Reshaping a minibinder for a Hymenobacter STAS/SEC14 protein

The starting design is a helical minibinder of 74 residues, which lays its second helix across the strands and a neighbouring helix of its target, a STAS/SEC14 domain-containing protein from Hymenobacter. Every structure and binding outcome here is computed, and none is measured.

Target sequence: MPYSLLLSWPSVTIVHDVPRGWLYVDWRGPQTRATVTRGAAQLQYFLQATGCRKLLNDNTNVTSLWHLENAEWVIREVLPGLGAAGLRHMAWVYAAESGSWRSAEVALAMAAAGPTVMAFYDVPAAYAWLVAADGGGPGAPGLPLVS

Starting binder: MKEKLTEKEKKLLKFFEEQLELLNKYRDDDEKKSGTALSIFVRVLQYVKQYFNEEDAKEIMKEVLKELEKELKK

Co-folded model of the target and the binder:
Amino acid sequence: MPYSLLLSWPSVTIVHDVPRGWLYVDWRGPQTRATVTRGAAQLQYFLQATGCRKLLNDNTNVTSLWHLENAEWVIREVLPGLGAAGLRHMAWVYAAESGSWRSAEVALAMAAAGPTVMAFYDVPAAYAWLVAADGGGPGAPGLPLVS
Amino acid sequence: MKEKLTEKEKKLLKFFEEQLELLNKYRDDDEKKSGTALSIFVRVLQYVKQYFNEEDAKEIMKEVLKELEKELKK
Repeated sequence: MPYSLLLSWPSVTIVHDVPRGWLYVDWRGPQTRATVTRGAAQLQYFLQATGCRKLLNDNTNVTSLWHLENAEWVIREVLPGLGAAGLRHMAWVYAAESGSWRSAEVALAMAAAGPTVMAFYDVPAAYAWLVAADGGGPGAPGLPLVS
Repeated sequence: MKEKLTEKEKKLLKFFEEQLELLNKYRDDDEKKSGTALSIFVRVLQYVKQYFNEEDAKEIMKEVLKELEKELKK
């Protein structure tokens, strides 16, 4: 089976995409800094436990709207811990009803050194990007090179 | 014996069929099709957990996985 279910909470589901060697997280319903902090702690645990270096961060099913400060908060306060747990690439899929807060692209421009983050409007594009992504940050070889 | 599908089973089948149609959008791109299948798996899991007990949900998701794998091989 290609998918291993690691966590299934009301607000967050984590799946290991075993053939691809990455984690997929689906955030569902309203989110707060508390729910995101708890979910991120689980992501850190599973990144370490699986050795995965890529994350598909799916916000399509988030029903609350994130302000610019929440996207920036994630980049500044959450992402570094994921990087310390081994994360090198994150595809960030925007919430379906979040058109005006797509300032995540602005927050990405503010990001410090750490995991590479790219923003997307849908999971298929994010998935394709992750397949193509290099295995990582500094000193992380191992992804196939396109000749 | 074959029985009439319950209302929740009819809704599940309709929902899953609608999700499977999304794969047609990317029939020419295996990687995007695979990403769509992954998102379908989780969407169906969330739906099933709302309406079915844990044991039935496990059996349903086994069948969903089998169907998704079949679609990806096409």

In the middle of that second helix, Leu38, Phe41 and Val42 cover a patch that includes the target's Tyr3, Tyr24 and Tyr127. The helix begins beside target Pro124 and continues toward target Ser8, while the binder's third helix meets the start of the target chain. Each design makes substitutions in the running best, initially this binder.

Q: What does Glu31Asp do early in the second helix, where the glutamate rests on target Ala128 and Val131?

A: It is predicted to improve binding and becomes the running best. Asp31 keeps both contacts and adds a salt bridge to target Arg20. The shorter side chain probably holds its negative charge in a better place for that arginine.

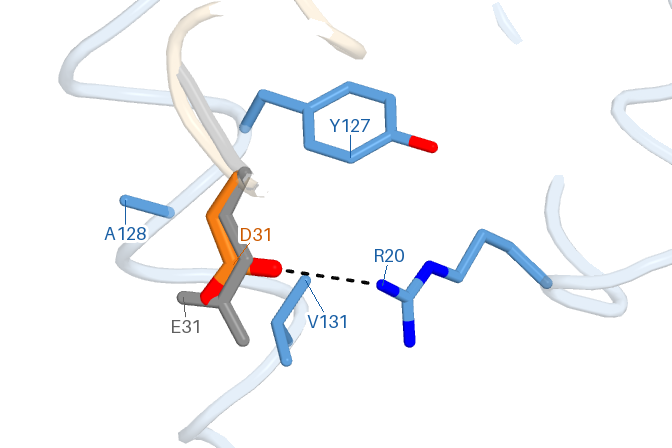
Glu31Asp, with the old side chain gray, the new one orange, and target Arg20, Ala128 and Val131 blue. Each close-up shows one of several predicted models, with close polar atoms joined by dashes; a bond that most other predictions lack is treated as absent in the text.

Q: What if Asp31Glu reverts the residue paired with target Arg20, while Phe41Ile replaces the ring lying against target Tyr3?

A: The design is far inferior by the score and is dropped. It has no reliable modelled placement, so new contacts cannot be read. Losing the salt bridge, the aromatic packing or both could be responsible.

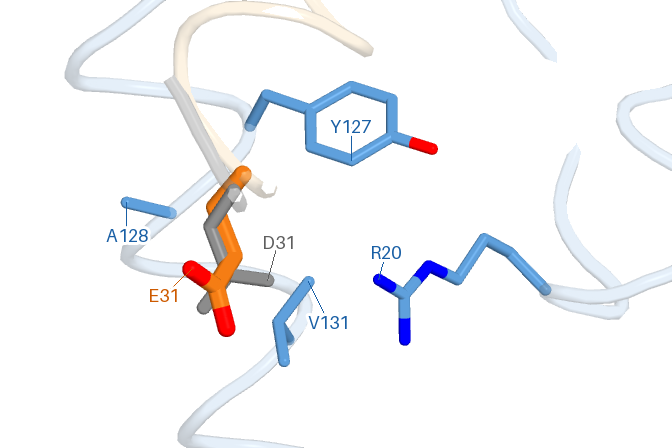
Asp31Glu beside target Arg20, Ala128 and Val131.

Q: How does Lys32Phe fare, replacing a second-helix lysine that leans on target Pro124?

A: It is expected to hurt badly, so lysine stays. Phe32 touches target Pro124, Ala125 and Ala128, a broader footprint that does not explain the result.

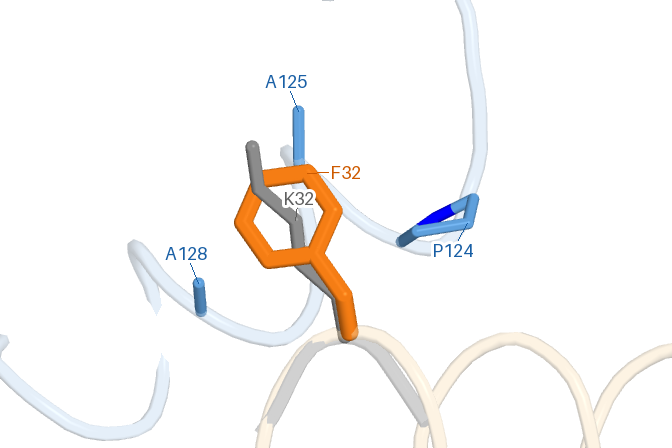
Lys32Phe near target Pro124, Ala125 and Ala128.

Q: What about Lys32Arg, at that same contact with target Pro124, plus Val42Leu, where valine sits on target Tyr24 and Asp26?

A: The pair is predicted to impair binding severely and is discarded. No dependable bound arrangement emerges. Arginine preserves the charge, so crowding by the longer leucine is plausible, but neither substitution is tested alone.

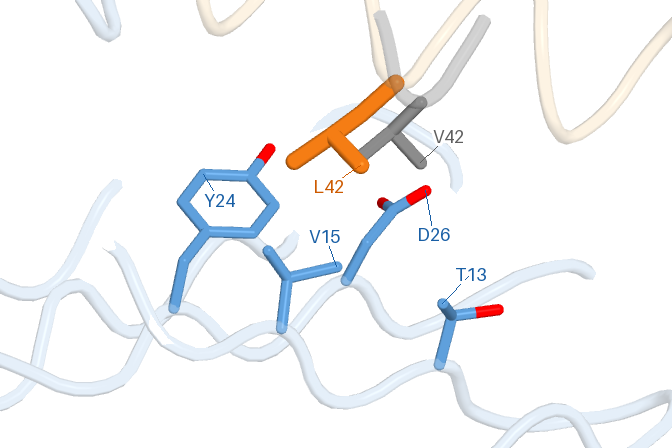
Val42Leu among target Thr13, Val15, Tyr24 and Asp26.

Q: Binder Thr36 grazes target Pro124, and Leu65 in the third helix covers target Met1, Pro2 and Tyr3. What follows from Thr36Gln with Leu65Ser?

A: This design is superior by the score, and both substitutions carry forward. Gln36 still only grazes the proline, Ser65 retains just the methionine contact, and binder Leu38 loses a backbone hydrogen bond to target Tyr3. These contacts do not account for the gain.

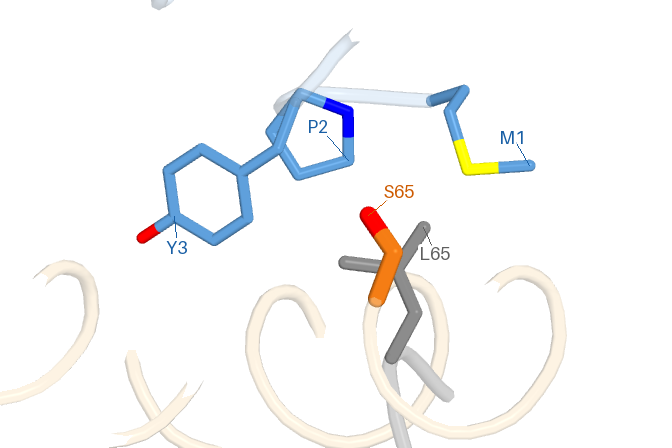
Leu65Ser beside target Met1, Pro2 and Tyr3.

Q: What happens when Tyr26Asp replaces a first-helix ring touching target Pro124, and Asp31Asn neutralizes the partner of target Arg20?

A: Together they are expected to hurt, and neither is kept. Binder Asp26 makes no lasting contact, and Gln46 loses its hydrogen bond to target Thr13. Asn31 keeps its packing but trades the salt bridge for a hydrogen bond. Both the missing ring and the missing charge may matter.

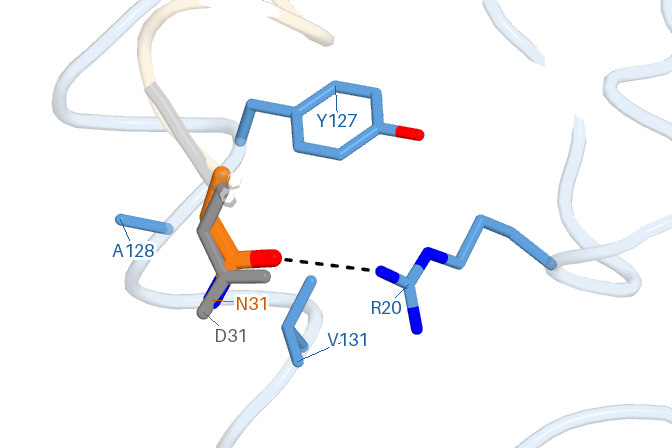
Asp31Asn with target Arg20, Ala128 and Val131.

Q: In the second helix, Gly35 skims target Val123, Pro124 and Tyr127, while Leu38 nestles among target Tyr3, Tyr24 and Tyr127. How do Gly35Met and Leu38Phe fare?

A: By the score the design is far inferior, and the running best stands. Met35 presses on target Pro124 and Tyr127, Phe38 meets the same tyrosines as leucine, and new hydrogen bonds appear. However, binder Tyr26 leaves target Pro124, and Asp31 leaves target Ala128 and Val131. The added bulk may lift this end of the binder away.

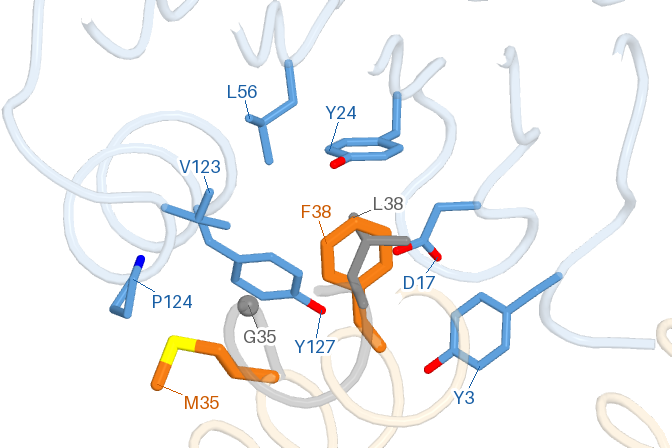
Leu38Phe and Gly35Met with target Tyr3, Tyr24, Pro124 and Tyr127.

Q: What comes of Tyr26Trp, at the contact with target Pro124, together with Lys62Gln, where the third helix touches target Met1?

A: Predicted binding is about unchanged, and the pair is not adopted. Each new residue keeps its predecessor's partner, suggesting that these peripheral sites accept some variety.

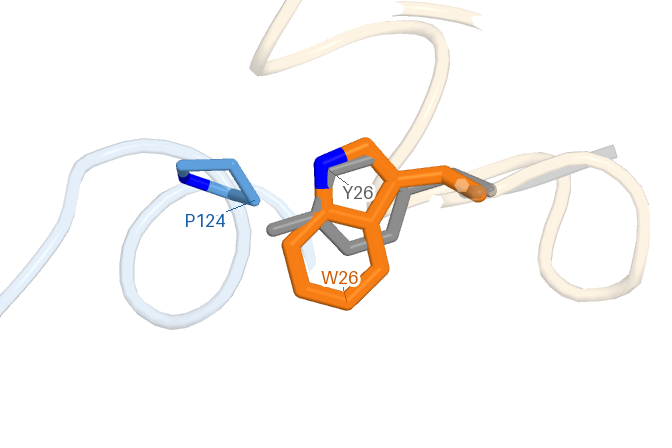
Tyr26Trp next to target Pro124.

Q: What does Gly35Ile do alone, where glycine lightly brushes target Val123, Pro124 and Tyr127?

A: It is predicted to impair binding greatly, so glycine remains. Ile35 lies against target Pro124 and Tyr127, and some contacts form farther along the helix, but binder Tyr26 and Asp31 lose their packing, as they do with Met35. A large side chain here seems to act as a wedge.

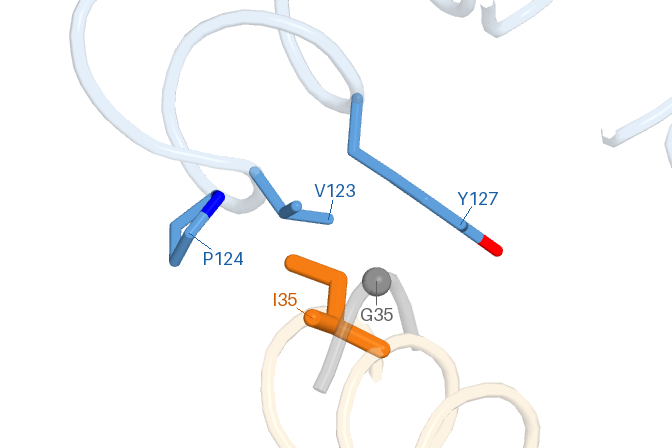
Gly35Ile facing target Val123, Pro124 and Tyr127.

Q: Binder Leu38 touches target Tyr3, Tyr24 and Tyr127, and binder Val42 touches target Tyr24 and Asp26. What about Leu38Phe with Val42Phe?

A: The design is inferior by the score and is set aside. Phe38 misses target Tyr127, while Phe42 adds target Thr13 and Val15. Farther along, binder Leu45 loses target Leu5, and Gln46 loses target Thr13 and Arg28. The rings probably hold the helix off the strands.

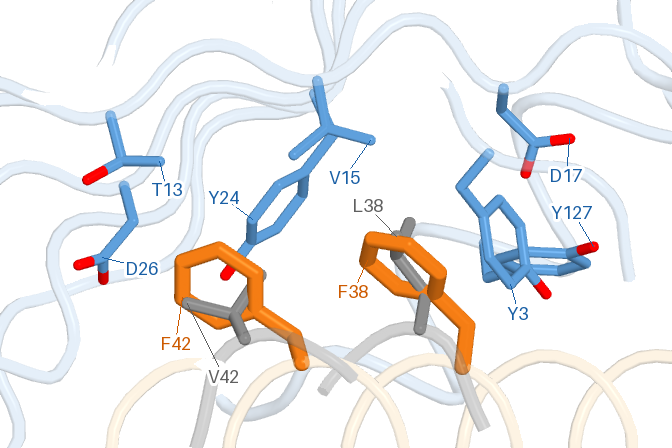
Leu38Phe and Val42Phe with target Tyr3, Thr13, Val15 and Tyr24.

Q: How does Leu38Ile do among those same tyrosines, alongside Ser39Val, where serine scarcely reaches target Val123?

A: The pair is expected to help and joins the running best. Ile38 keeps the tyrosine contacts, and Val39 now settles against target Val123. A small hydrophobic side chain plausibly suits that neighbour better than a hydroxyl, although the gain cannot be assigned to either substitution.

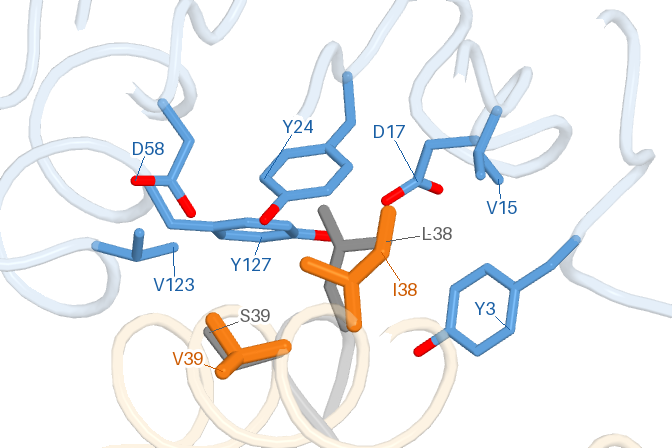
Leu38Ile and Ser39Val with target Tyr3, Tyr24, Val123 and Tyr127.

Q: What if Ile38Lys changes the residue amid the target's tyrosines, and Leu45Ile changes the one resting on target Leu5?

A: This is predicted to impair binding sharply and is not retained. The binder finds no convincing position on the target. Burying a charge in the aromatic patch is a likely cost, though Ile45 may contribute.

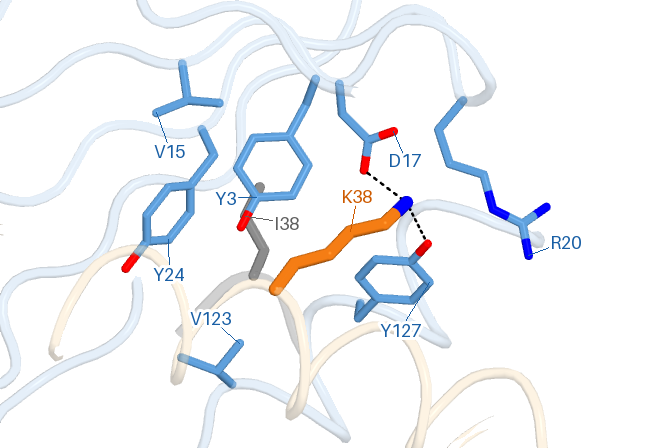
Ile38Lys among target Tyr3, Tyr24 and Tyr127.

Q: Binder Asp28 sits in a loop without a steady partner, and Lys32 touches target Pro124. What do Asp28Asn and Lys32Leu do?

A: The design is roughly level by the score, leaving the running best in place. Asn28 stays free, Leu32 keeps the proline contact, and binder Ile38 loses target Tyr127. In this pairing, a positive charge at position 32 appears dispensable.

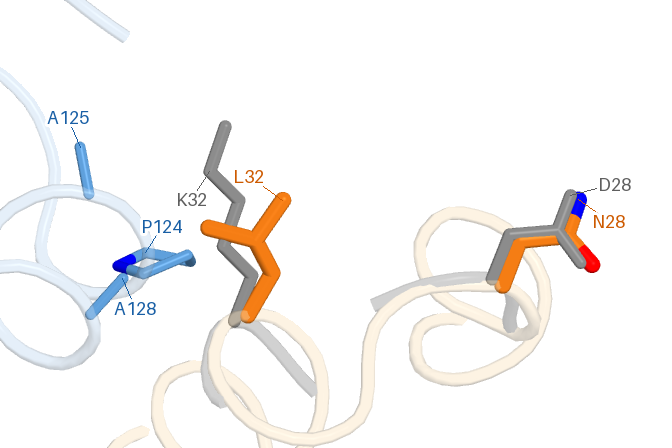
Lys32Leu and Asp28Asn with target Pro124, Ala125 and Ala128.

Q: What is the effect of Val39Ala, which trims the side chain lying against target Val123?

A: It is expected to make little difference, and valine stays. Ala39 only brushes target Tyr24 and Val123, while binder Ile38 gains a contact with target Asp17. Valine's closer packing therefore seems unnecessary for the earlier gain.

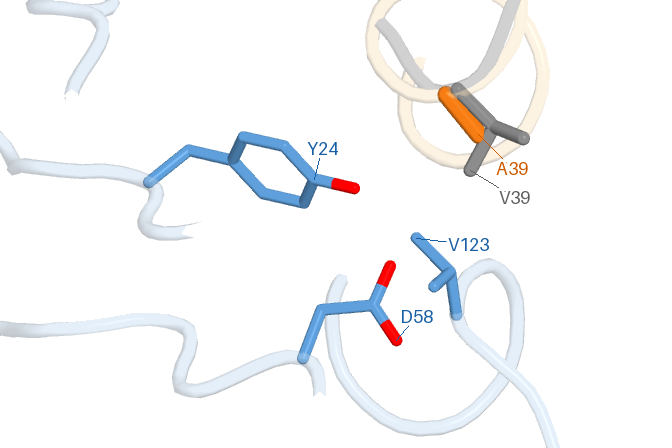
Val39Ala near target Tyr24, Asp58 and Val123.

Q: With Ile38 and Val39 now in the binder, how does Gly35Ile fare where glycine skims target Val123, Pro124 and Tyr127?

A: It is far inferior by the score and is rejected. Ile35 sits against all of those residues, yet binder Tyr26 and Asp31 again lose their packing. The repetition suggests that the helix needs a very close approach here.

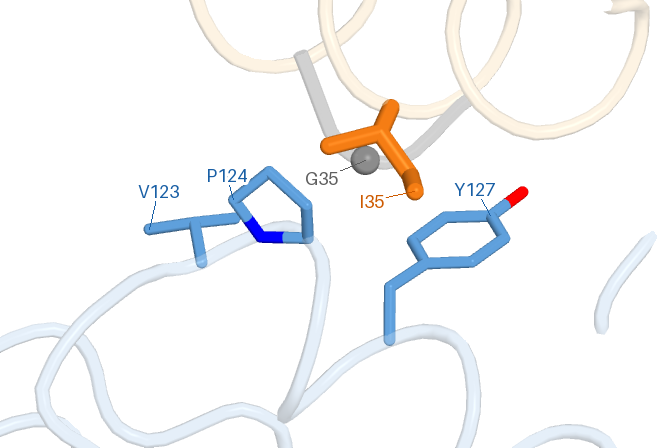
Gly35Ile beside target Val123, Pro124 and Tyr127.

Q: First-helix Leu22 has no stable target contact, and binder Ser65 lightly touches target Met1, Pro2 and Tyr3. What comes of Leu22Glu with Ser65Asp?

A: Predicted binding stays about the same, and neither carries forward. Glu22 remains unengaged, while Asp65 rests on target Met1 and Pro2 and hydrogen bonds to the backbone of target Tyr3. That bond may merely repay the cost of drawing a charged group away from water.

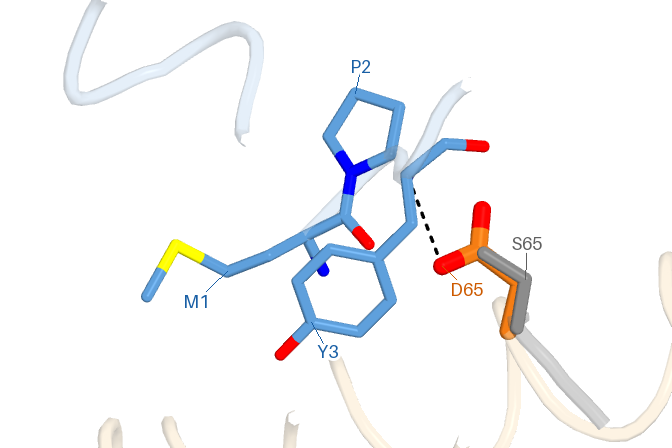
Ser65Asp beside target Met1, Pro2 and Tyr3.

The overall best design carries Glu31Asp, Thr36Gln, Leu38Ile, Ser39Val and Leu65Ser. It is far superior to the start by the score, and its interface is predicted with confidence.

Final binder: MKEKLTEKEKKLLKFFEEQLELLNKYRDDDDKKSGQAIVIFVRVLQYVKQYFNEEDAKEIMKEVSKELEKELKK

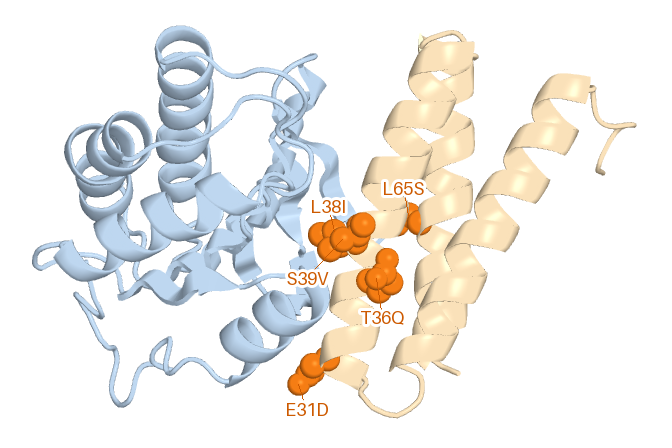
The final complex, with the target pale blue, the binder pale orange and the substituted side chains as orange spheres.

For this target, the predictions favor a closely seated helix with a compact hydrophobic centre. Binder Ile38 fits among target Tyr3, Tyr24 and Tyr127, flanked by the binder's aromatic Phe41 and small, branched Val42, while position 39 accepts valine or alanine. At one end, the short, acidic Asp31 pairs with target Arg20, and Gly35 appears to let an aromatic residue at binder position 26 reach target Pro124. At the other, Leu45 covers target Leu5, and the polar Gln46 and Lys49 hydrogen bond to target Thr13 and Ser8, though no design tests those two positions.

The predictions most clearly disfavor bulk at binder position 35 and phenylalanine at 32. Paired substitutions also caution against lysine or phenylalanine at 38 and larger residues at 42. Extra local contact is not expected to help when it costs the packing at either end of the helix.